The nanobody covered a largely helical surface on its target, an RNA polymerase alpha subunit C-terminal domain-containing protein from Bacteroidota. Nonpolar side chains lay among charged and polar ones on this surface, with loop residues adjoining the helices. All structures and binding effects described here were calculated, and would have to be confirmed by experiment.

Target sequence: MQDPEYILQLGLAELTASDLFKNTALAMGFENLGEMLQVKIIEMQNLEGFTFRWLEDYMQVLERYGLLDRV

Starting nanobody: QVQLVESGGGLVQAGDSLRLSCAASGRTSSIALMAWFRQAPGKEREFVAAIFRDSGISYYADSVRGRFTISKDNAKNTVNLRMNSLKSEDTAIYYCAAVEDDYSGNMFHDGSYDYWGQGTQVTVSS

Here is the predicted structure of the unmutated complex.
Amino acid sequence: MQDPEYILQLGLAELTASDLFKNTALAMGFENLGEMLQVKIIEMQNLEGFTFRWLEDYMQVLERYGLLDRV
Amino acid sequence: QVQLVESGGGLVQAGDSLRLSCAASGRTSSIALMAWFRQAPGKEREFVAAIFRDSGISYYADSVRGRFTISKDNAKNTVNLRMNSLKSEDTAIYYCAAVEDDYSGNMFHDGSYDYWGQGTQVTVSS
Repeated sequence: MQDPEYILQLGLAELTASDLFKNTALAMGFENLGEMLQVKIIEMQNLEGFTFRWLEDYMQVLERYGLLDRV
Repeated sequence: QVQLVESGGGLVQAGDSLRLSCAASGRTSSIALMAWFRQAPGKEREFVAAIFRDSGISYYADSVRGRFTISKDNAKNTVNLRMNSLKSEDTAIYYCAAVEDDYSGNMFHDGSYDYWGQGTQVTVSS
């Protein structure tokens, strides 16, 4: 059984996700999904590198890991 | 270069359901996000719901979450808003909007959207 807390702490580079998602999120200063989920979407839109294409990639990662209900 | 046309508005009673449609045409391949906004008389236009064009992932304003469902029909290049359990406070002109994928901005603010429909009136009587 995969623990949701394990996924939240997993390094972004180890996720199954696009390179665009991973590289941009790392450049924004995030280390894992747990950190990203602490930032509301409205605040994330102010970060350098943000685009609506990238936001969709982020949302798809959340959907893949069953975390979409957390945003 | 993108044109949006809303349809499906009307007069209904509280508790009823209504389905809005937004047909997109023109250069739609670069659109990342389509959304519904609404504007009640004397109020600012407010975000209702959005859907990502490629994935179909959706997001809702708290005031409509659980009552409204946004969906897409790729075959007809349309986005739909099914509105259940309508309340008098849902009375507004509903607008369809879209923004391109390379853009940055605030998905909850109408100023970030480049393309707009003309709006369709929804009136909910008690």

Residues are numbered sequentially along each chain, without an antibody numbering scheme. In the starting model, CDR1 and CDR3 gathered around target Phe52, CDR2 lay against the target helix bearing Glu56 and Met59, and CDR3 also reached target Ile41, Ile42 and Gln45. Each mutant was compared with its parent, the best design up to that point.

## Mutant 1: M107A

M107A, in CDR3, was predicted to weaken binding. Like methionine, alanine rested against target Phe52, but CDR2 contacts changed: binder Ile57 left target Leu68, and binder Tyr59 exchanged target Ile41 for Leu55. In this parent, the longer side chain may have helped to position the binder.

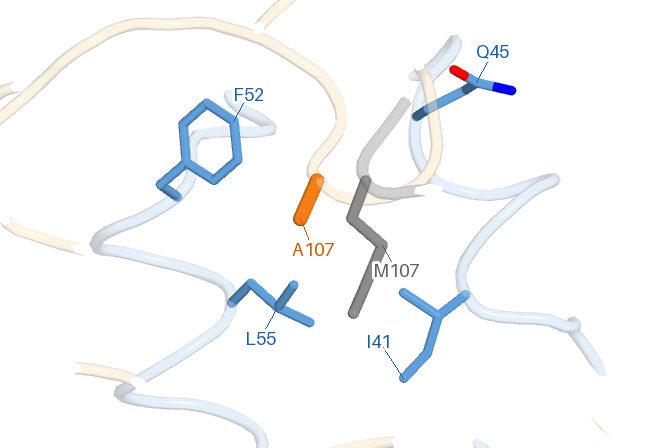
M107A near target Ile41, Gln45, Phe52 and Leu55, with the old side chain gray, the new one orange and target residues blue. Each close-up shows one of several predicted models, with close polar atoms joined by dashes; the text counts only contacts that most of the models share.

## Mutant 2: F108Y

The predicted effect of F108Y, in CDR3, was negative. Phenylalanine had lain against target Ile41 and Ile42, whereas tyrosine made no stable contact. The added hydroxyl may have been awkward to accommodate beside these nonpolar residues in this background.

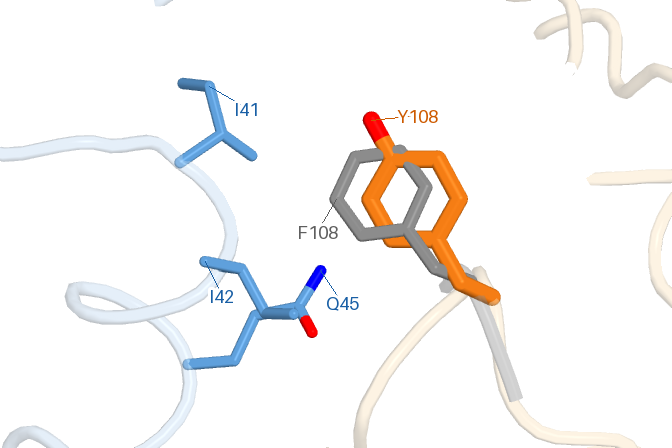
F108Y with target Ile41, Ile42 and Gln45.

## Mutant 3: A32L

A32L, in CDR1, was superior by the score and became the parent. Alanine had touched target Phe52, while the longer leucine reached Arg53, whose aliphatic stem can support nonpolar packing. Binder Tyr59 and Asp102 also gained hydrogen bonds to the target backbone at Val71 and Phe52, respectively, so the benefit may have been partly indirect.

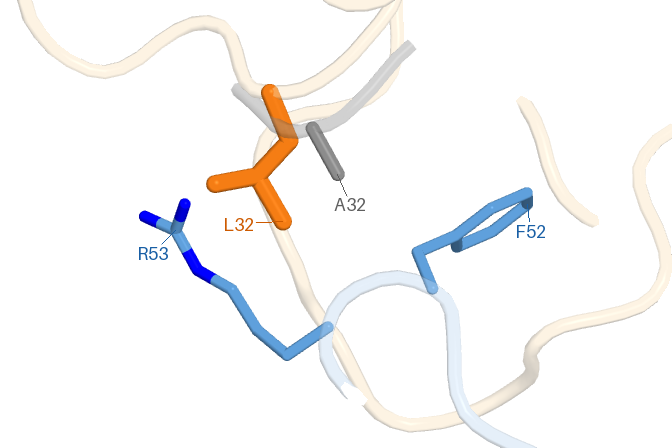
A32L beside target Phe52 and Arg53.

## Mutant 4: F52L+V99K

F52L+V99K was predicted to weaken binding greatly. The binder's own Phe52, in CDR2, had contacted target Phe52, Leu55 and Glu56, and its Val99, in CDR3, had met target Phe52. The mutant could not be placed reliably on the target. Either losing an aromatic ring or bringing charge into a nonpolar cluster could have been responsible.

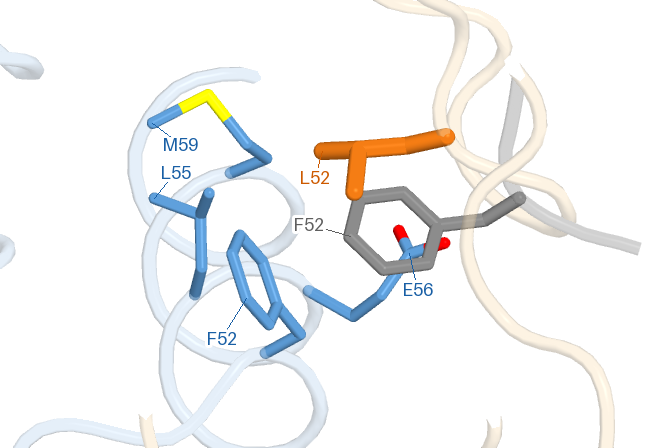
The binder's F52L mutation with target Phe52, Leu55, Glu56 and Met59.

## Mutant 5: S55D

S55D, in CDR2, was inferior by the score. Serine had hydrogen-bonded to target Glu56 through both backbone and side chain, and had touched Gln60. Aspartate lost these interactions and set a negative charge beside the glutamate, which probably repelled it.

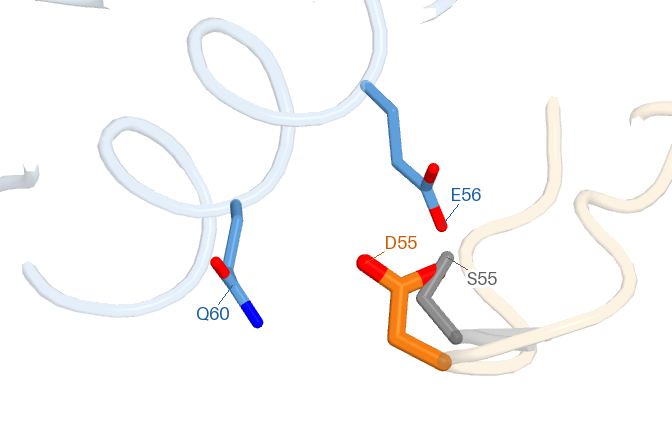
S55D with target Glu56 and Gln60.

## Mutant 6: F108Y+S112N

Together, the CDR3 mutations F108Y+S112N were predicted to strengthen binding, and both were carried forward. Tyr108 retained target Ile42 but not Ile41, and Asn112 only grazed target Phe52, against which serine had rested. These reduced contacts did not explain the gain. Although F108Y alone had been unfavorable, that test preceded A32L, so S112N could not be given sole credit.

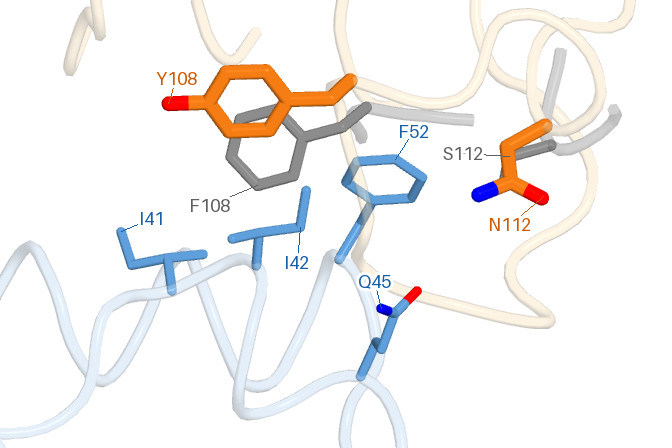
F108Y+S112N with target Ile41, Ile42, Gln45 and Phe52.

## Mutant 7: S104Q

For S104Q, in CDR3, the predicted effect was negative. Serine had only skimmed target Phe50, Thr51 and Phe52, whereas glutamine settled against Phe50. However, binder Asp102 rearranged, losing its packing against target Thr51 and Phe52 while forming a hydrogen bond to Thr51. A closer local contact was thus no guarantee of improvement.

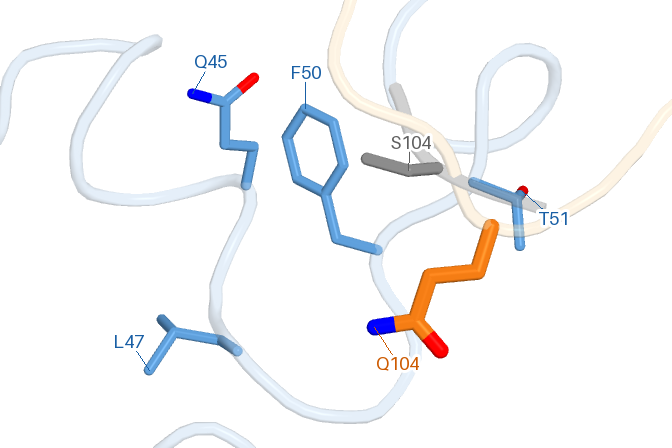
S104Q among target Gln45, Leu47, Phe50 and Thr51.

## Mutant 8: S104A

S104A was far inferior by the score. Alanine, like serine, hardly met the target, but the neighboring binder Gly105 lost its backbone hydrogen bond to target Phe50. Since both a larger and a smaller replacement fared worse, serine may have served mainly to shape CDR3.

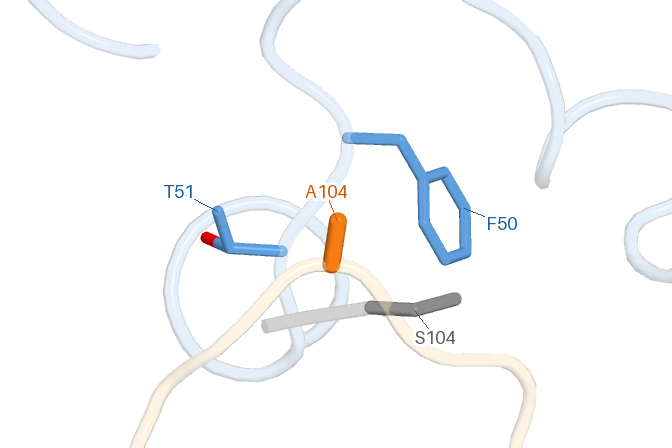
S104A beside target Phe50 and Thr51.

## Mutant 9: N106D

N106D, in CDR3, was predicted to weaken binding substantially. Aspartate preserved the hydrogen bond and packing that asparagine had made with target Gln45, so the direct contacts offered no explanation. The backbone bond from binder Gly105 to target Phe50 disappeared, however, suggesting that the loop had been disturbed.

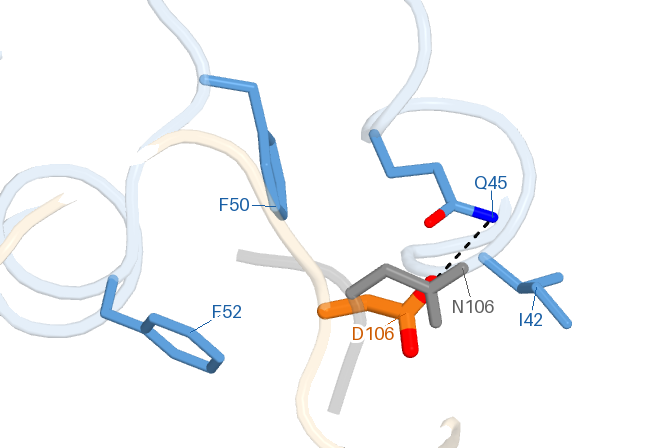
N106D with target Ile42, Gln45, Phe50 and Phe52.

## Mutant 10: N106H

The predicted effect of N106H was strongly negative. Histidine lay against target Ile42 and Gln45 but gave up the hydrogen bond to Gln45. Because aspartate had kept that bond and also scored poorly, the position seemed to favor the size and neutrality of the asparagine amide together.

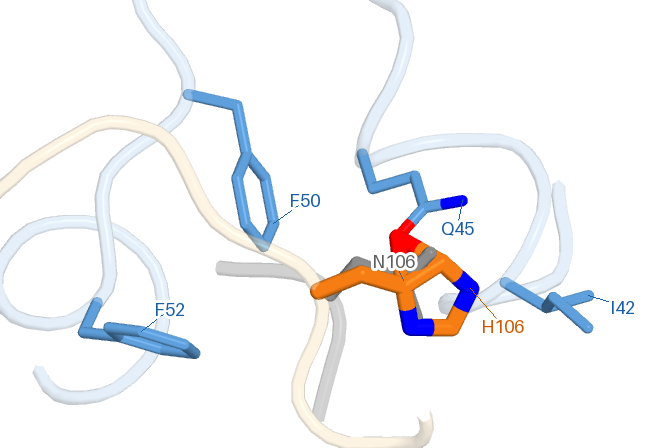
N106H with target Ile42, Gln45, Phe50 and Phe52.

## Mutant 11: D102Y

D102Y, in CDR3, left the design far inferior by the score. Aspartate had nestled against target Thr51 and Phe52 and accepted hydrogen bonds from the backbone of Phe52 and Arg53. Tyrosine held no lasting contact, and the bond between binder Gly105 and target Phe50 was lost. A compact carboxylate probably suited these backbone amides better than a bulky ring.

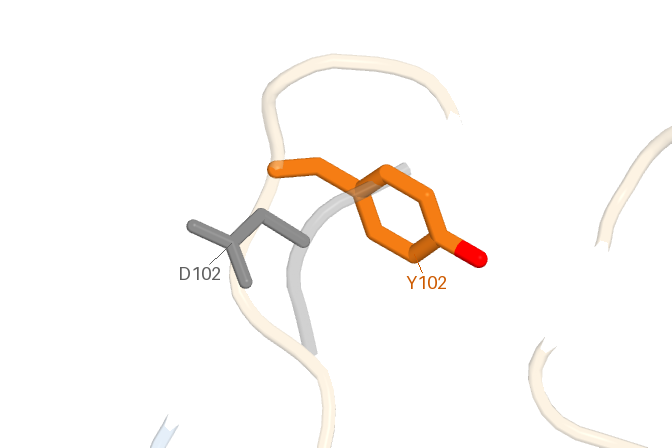
D102Y with the old binder overlaid on the new pose, and no target residue near enough to be drawn.

## Mutant 12: S55A

S55A was predicted to weaken binding sharply. It removed the CDR2 hydroxyl that had bonded to target Glu56, and no trustworthy pose emerged. Together with S55D, this suggested a need for a small hydrogen-bond donor facing the glutamate.

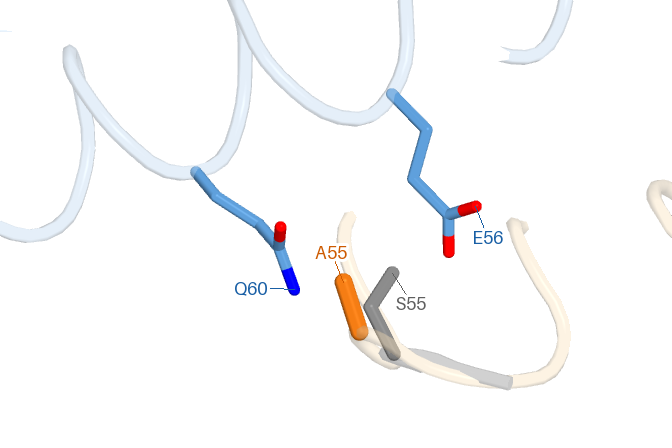
S55A with target Glu56 and Gln60.

## Mutant 13: G105L

G105L, in CDR3, had a large negative predicted effect. Glycine had formed a backbone-to-backbone hydrogen bond with target Phe50, whereas leucine merely brushed target Gly49, Phe50 and Thr51. Glycine permits close approaches and backbone angles that are difficult for other residues, and the bond may have depended on these.

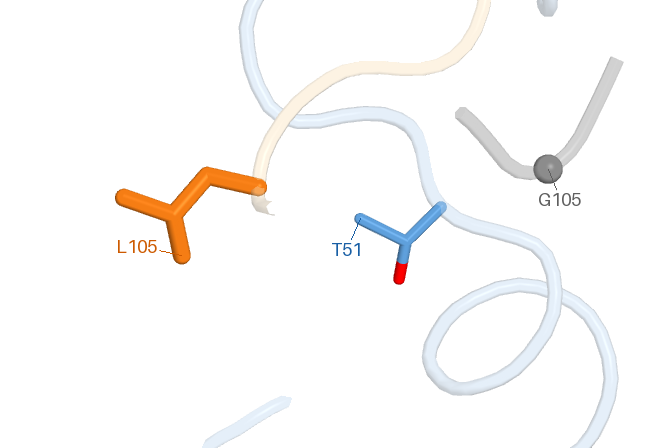
G105L near target Thr51, with the old binder overlaid on the new pose.

## Mutant 14: I57L+S104D

I57L+S104D was inferior by the score. In CDR2, isoleucine had spanned target Met59, Gln60, Glu63 and Leu68, but leucine kept only Met59 and Gln60. Asp104 made no persistent contact, and binder Ser55 lost its backbone bond to target Glu56. Since the other replacements of Ser104 had also been unfavorable, the decline could not be assigned to I57L alone.

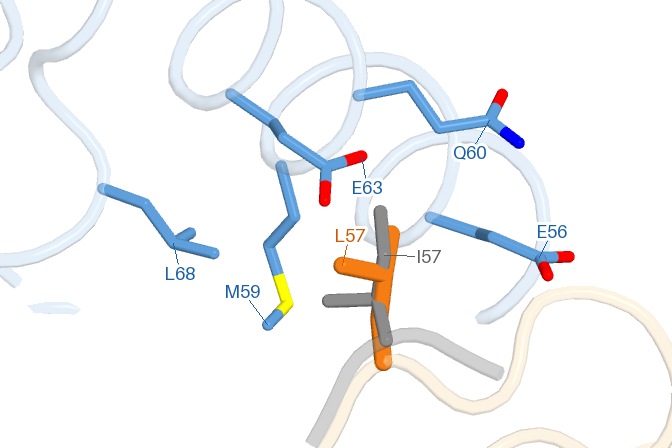
I57L with target Glu56, Met59, Gln60, Glu63 and Leu68.

## Mutant 15: L32Y+G105L

L32Y+G105L was predicted to weaken binding markedly. Leu32 had only light contact with target Phe52 and Arg53 in this parent, while tyrosine pressed against both and hydrogen-bonded to target Glu56. Leu105 again lacked the backbone bond to target Phe50. G105L had been very unfavorable by itself, so the value of Tyr32 remained unresolved.

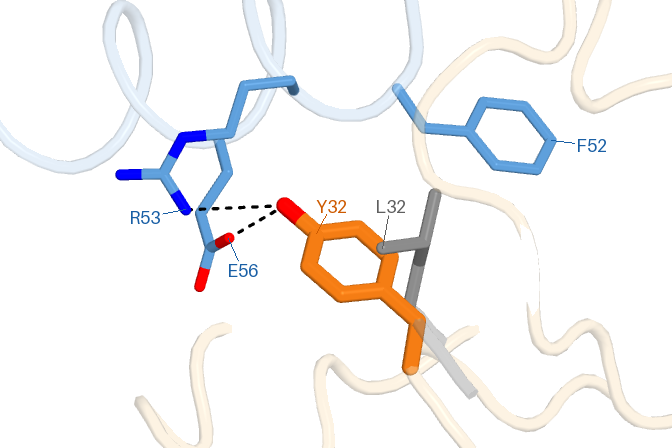
L32Y with target Phe52, Arg53 and Glu56.

## Mutant 16: M107A

On the parent carrying A32L+F108Y+S112N, the predicted effect of M107A was positive, and it was retained. Methionine had contacted target Phe52, whereas alanine had no consistent partner and the pose shifted. Binder Leu32 gained packing against target Phe52, framework Phe47 against target Ile42, and binder Tyr59 against target Leu55. The smaller side chain may have allowed a new fit that was unavailable to the starting design.

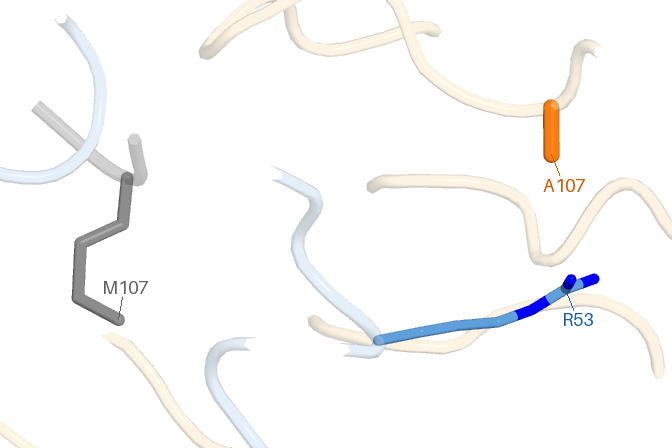
M107A near target Arg53, with the old binder overlaid on the new pose.

## The resulting design and the preferences of the target

The best design carried A32L+M107A+F108Y+S112N. It was far superior to the start by the score, and its interface was predicted with confidence.

Final nanobody: QVQLVESGGGLVQAGDSLRLSCAASGRTSSILLMAWFRQAPGKEREFVAAIFRDSGISYYADSVRGRFTISKDNAKNTVNLRMNSLKSEDTAIYYCAAVEDDYSGNAYHDGNYDYWGQGTQVTVSS

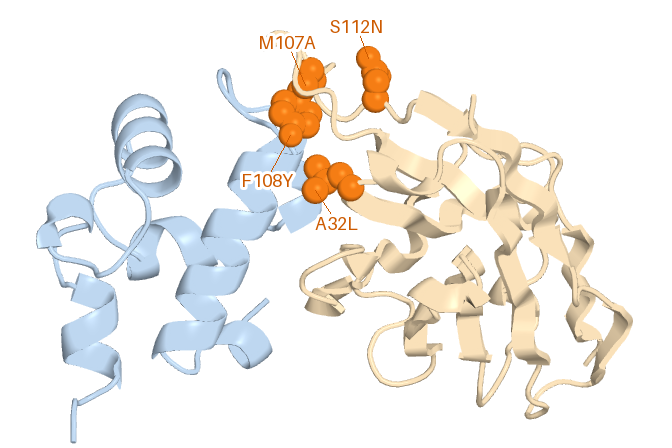
The final complex, with the target pale blue, the binder pale orange and side chains differing from the start as orange spheres.

The predictions favored a nonpolar and aromatic surround for target Phe52, finally supplied by binder Leu32, Leu33, Val99 and Tyr113. Binder Phe52, Ile57 and Tyr59 covered the helical surface from target Leu55 to Leu68, with Tyr59 also reaching target Ile41 and binder Phe47 meeting Ile42.

Polar sites favored closely matched partners. Target Glu56 preferred the small donor of binder Ser55, while target Arg53 formed a salt bridge with binder Asp101 and hydrogen bonds with Asp102 and Tyr108. In the framework, binder Asp62 paired with target Lys40 and binder Arg65 with the backbone of target Val71, although neither was tested by mutation.

The models disfavored an acid or alanine at binder position 55, a bulky ring at 102, and the paired change at 52 and 99. They also favored keeping binder Ser104, Gly105 and Asn106, although these were tested before the pose shifted and were not among the final contacts. Alanine at 107 and tyrosine at 108 were favored only alongside other mutations, so their predicted value depended on the rest of the binder.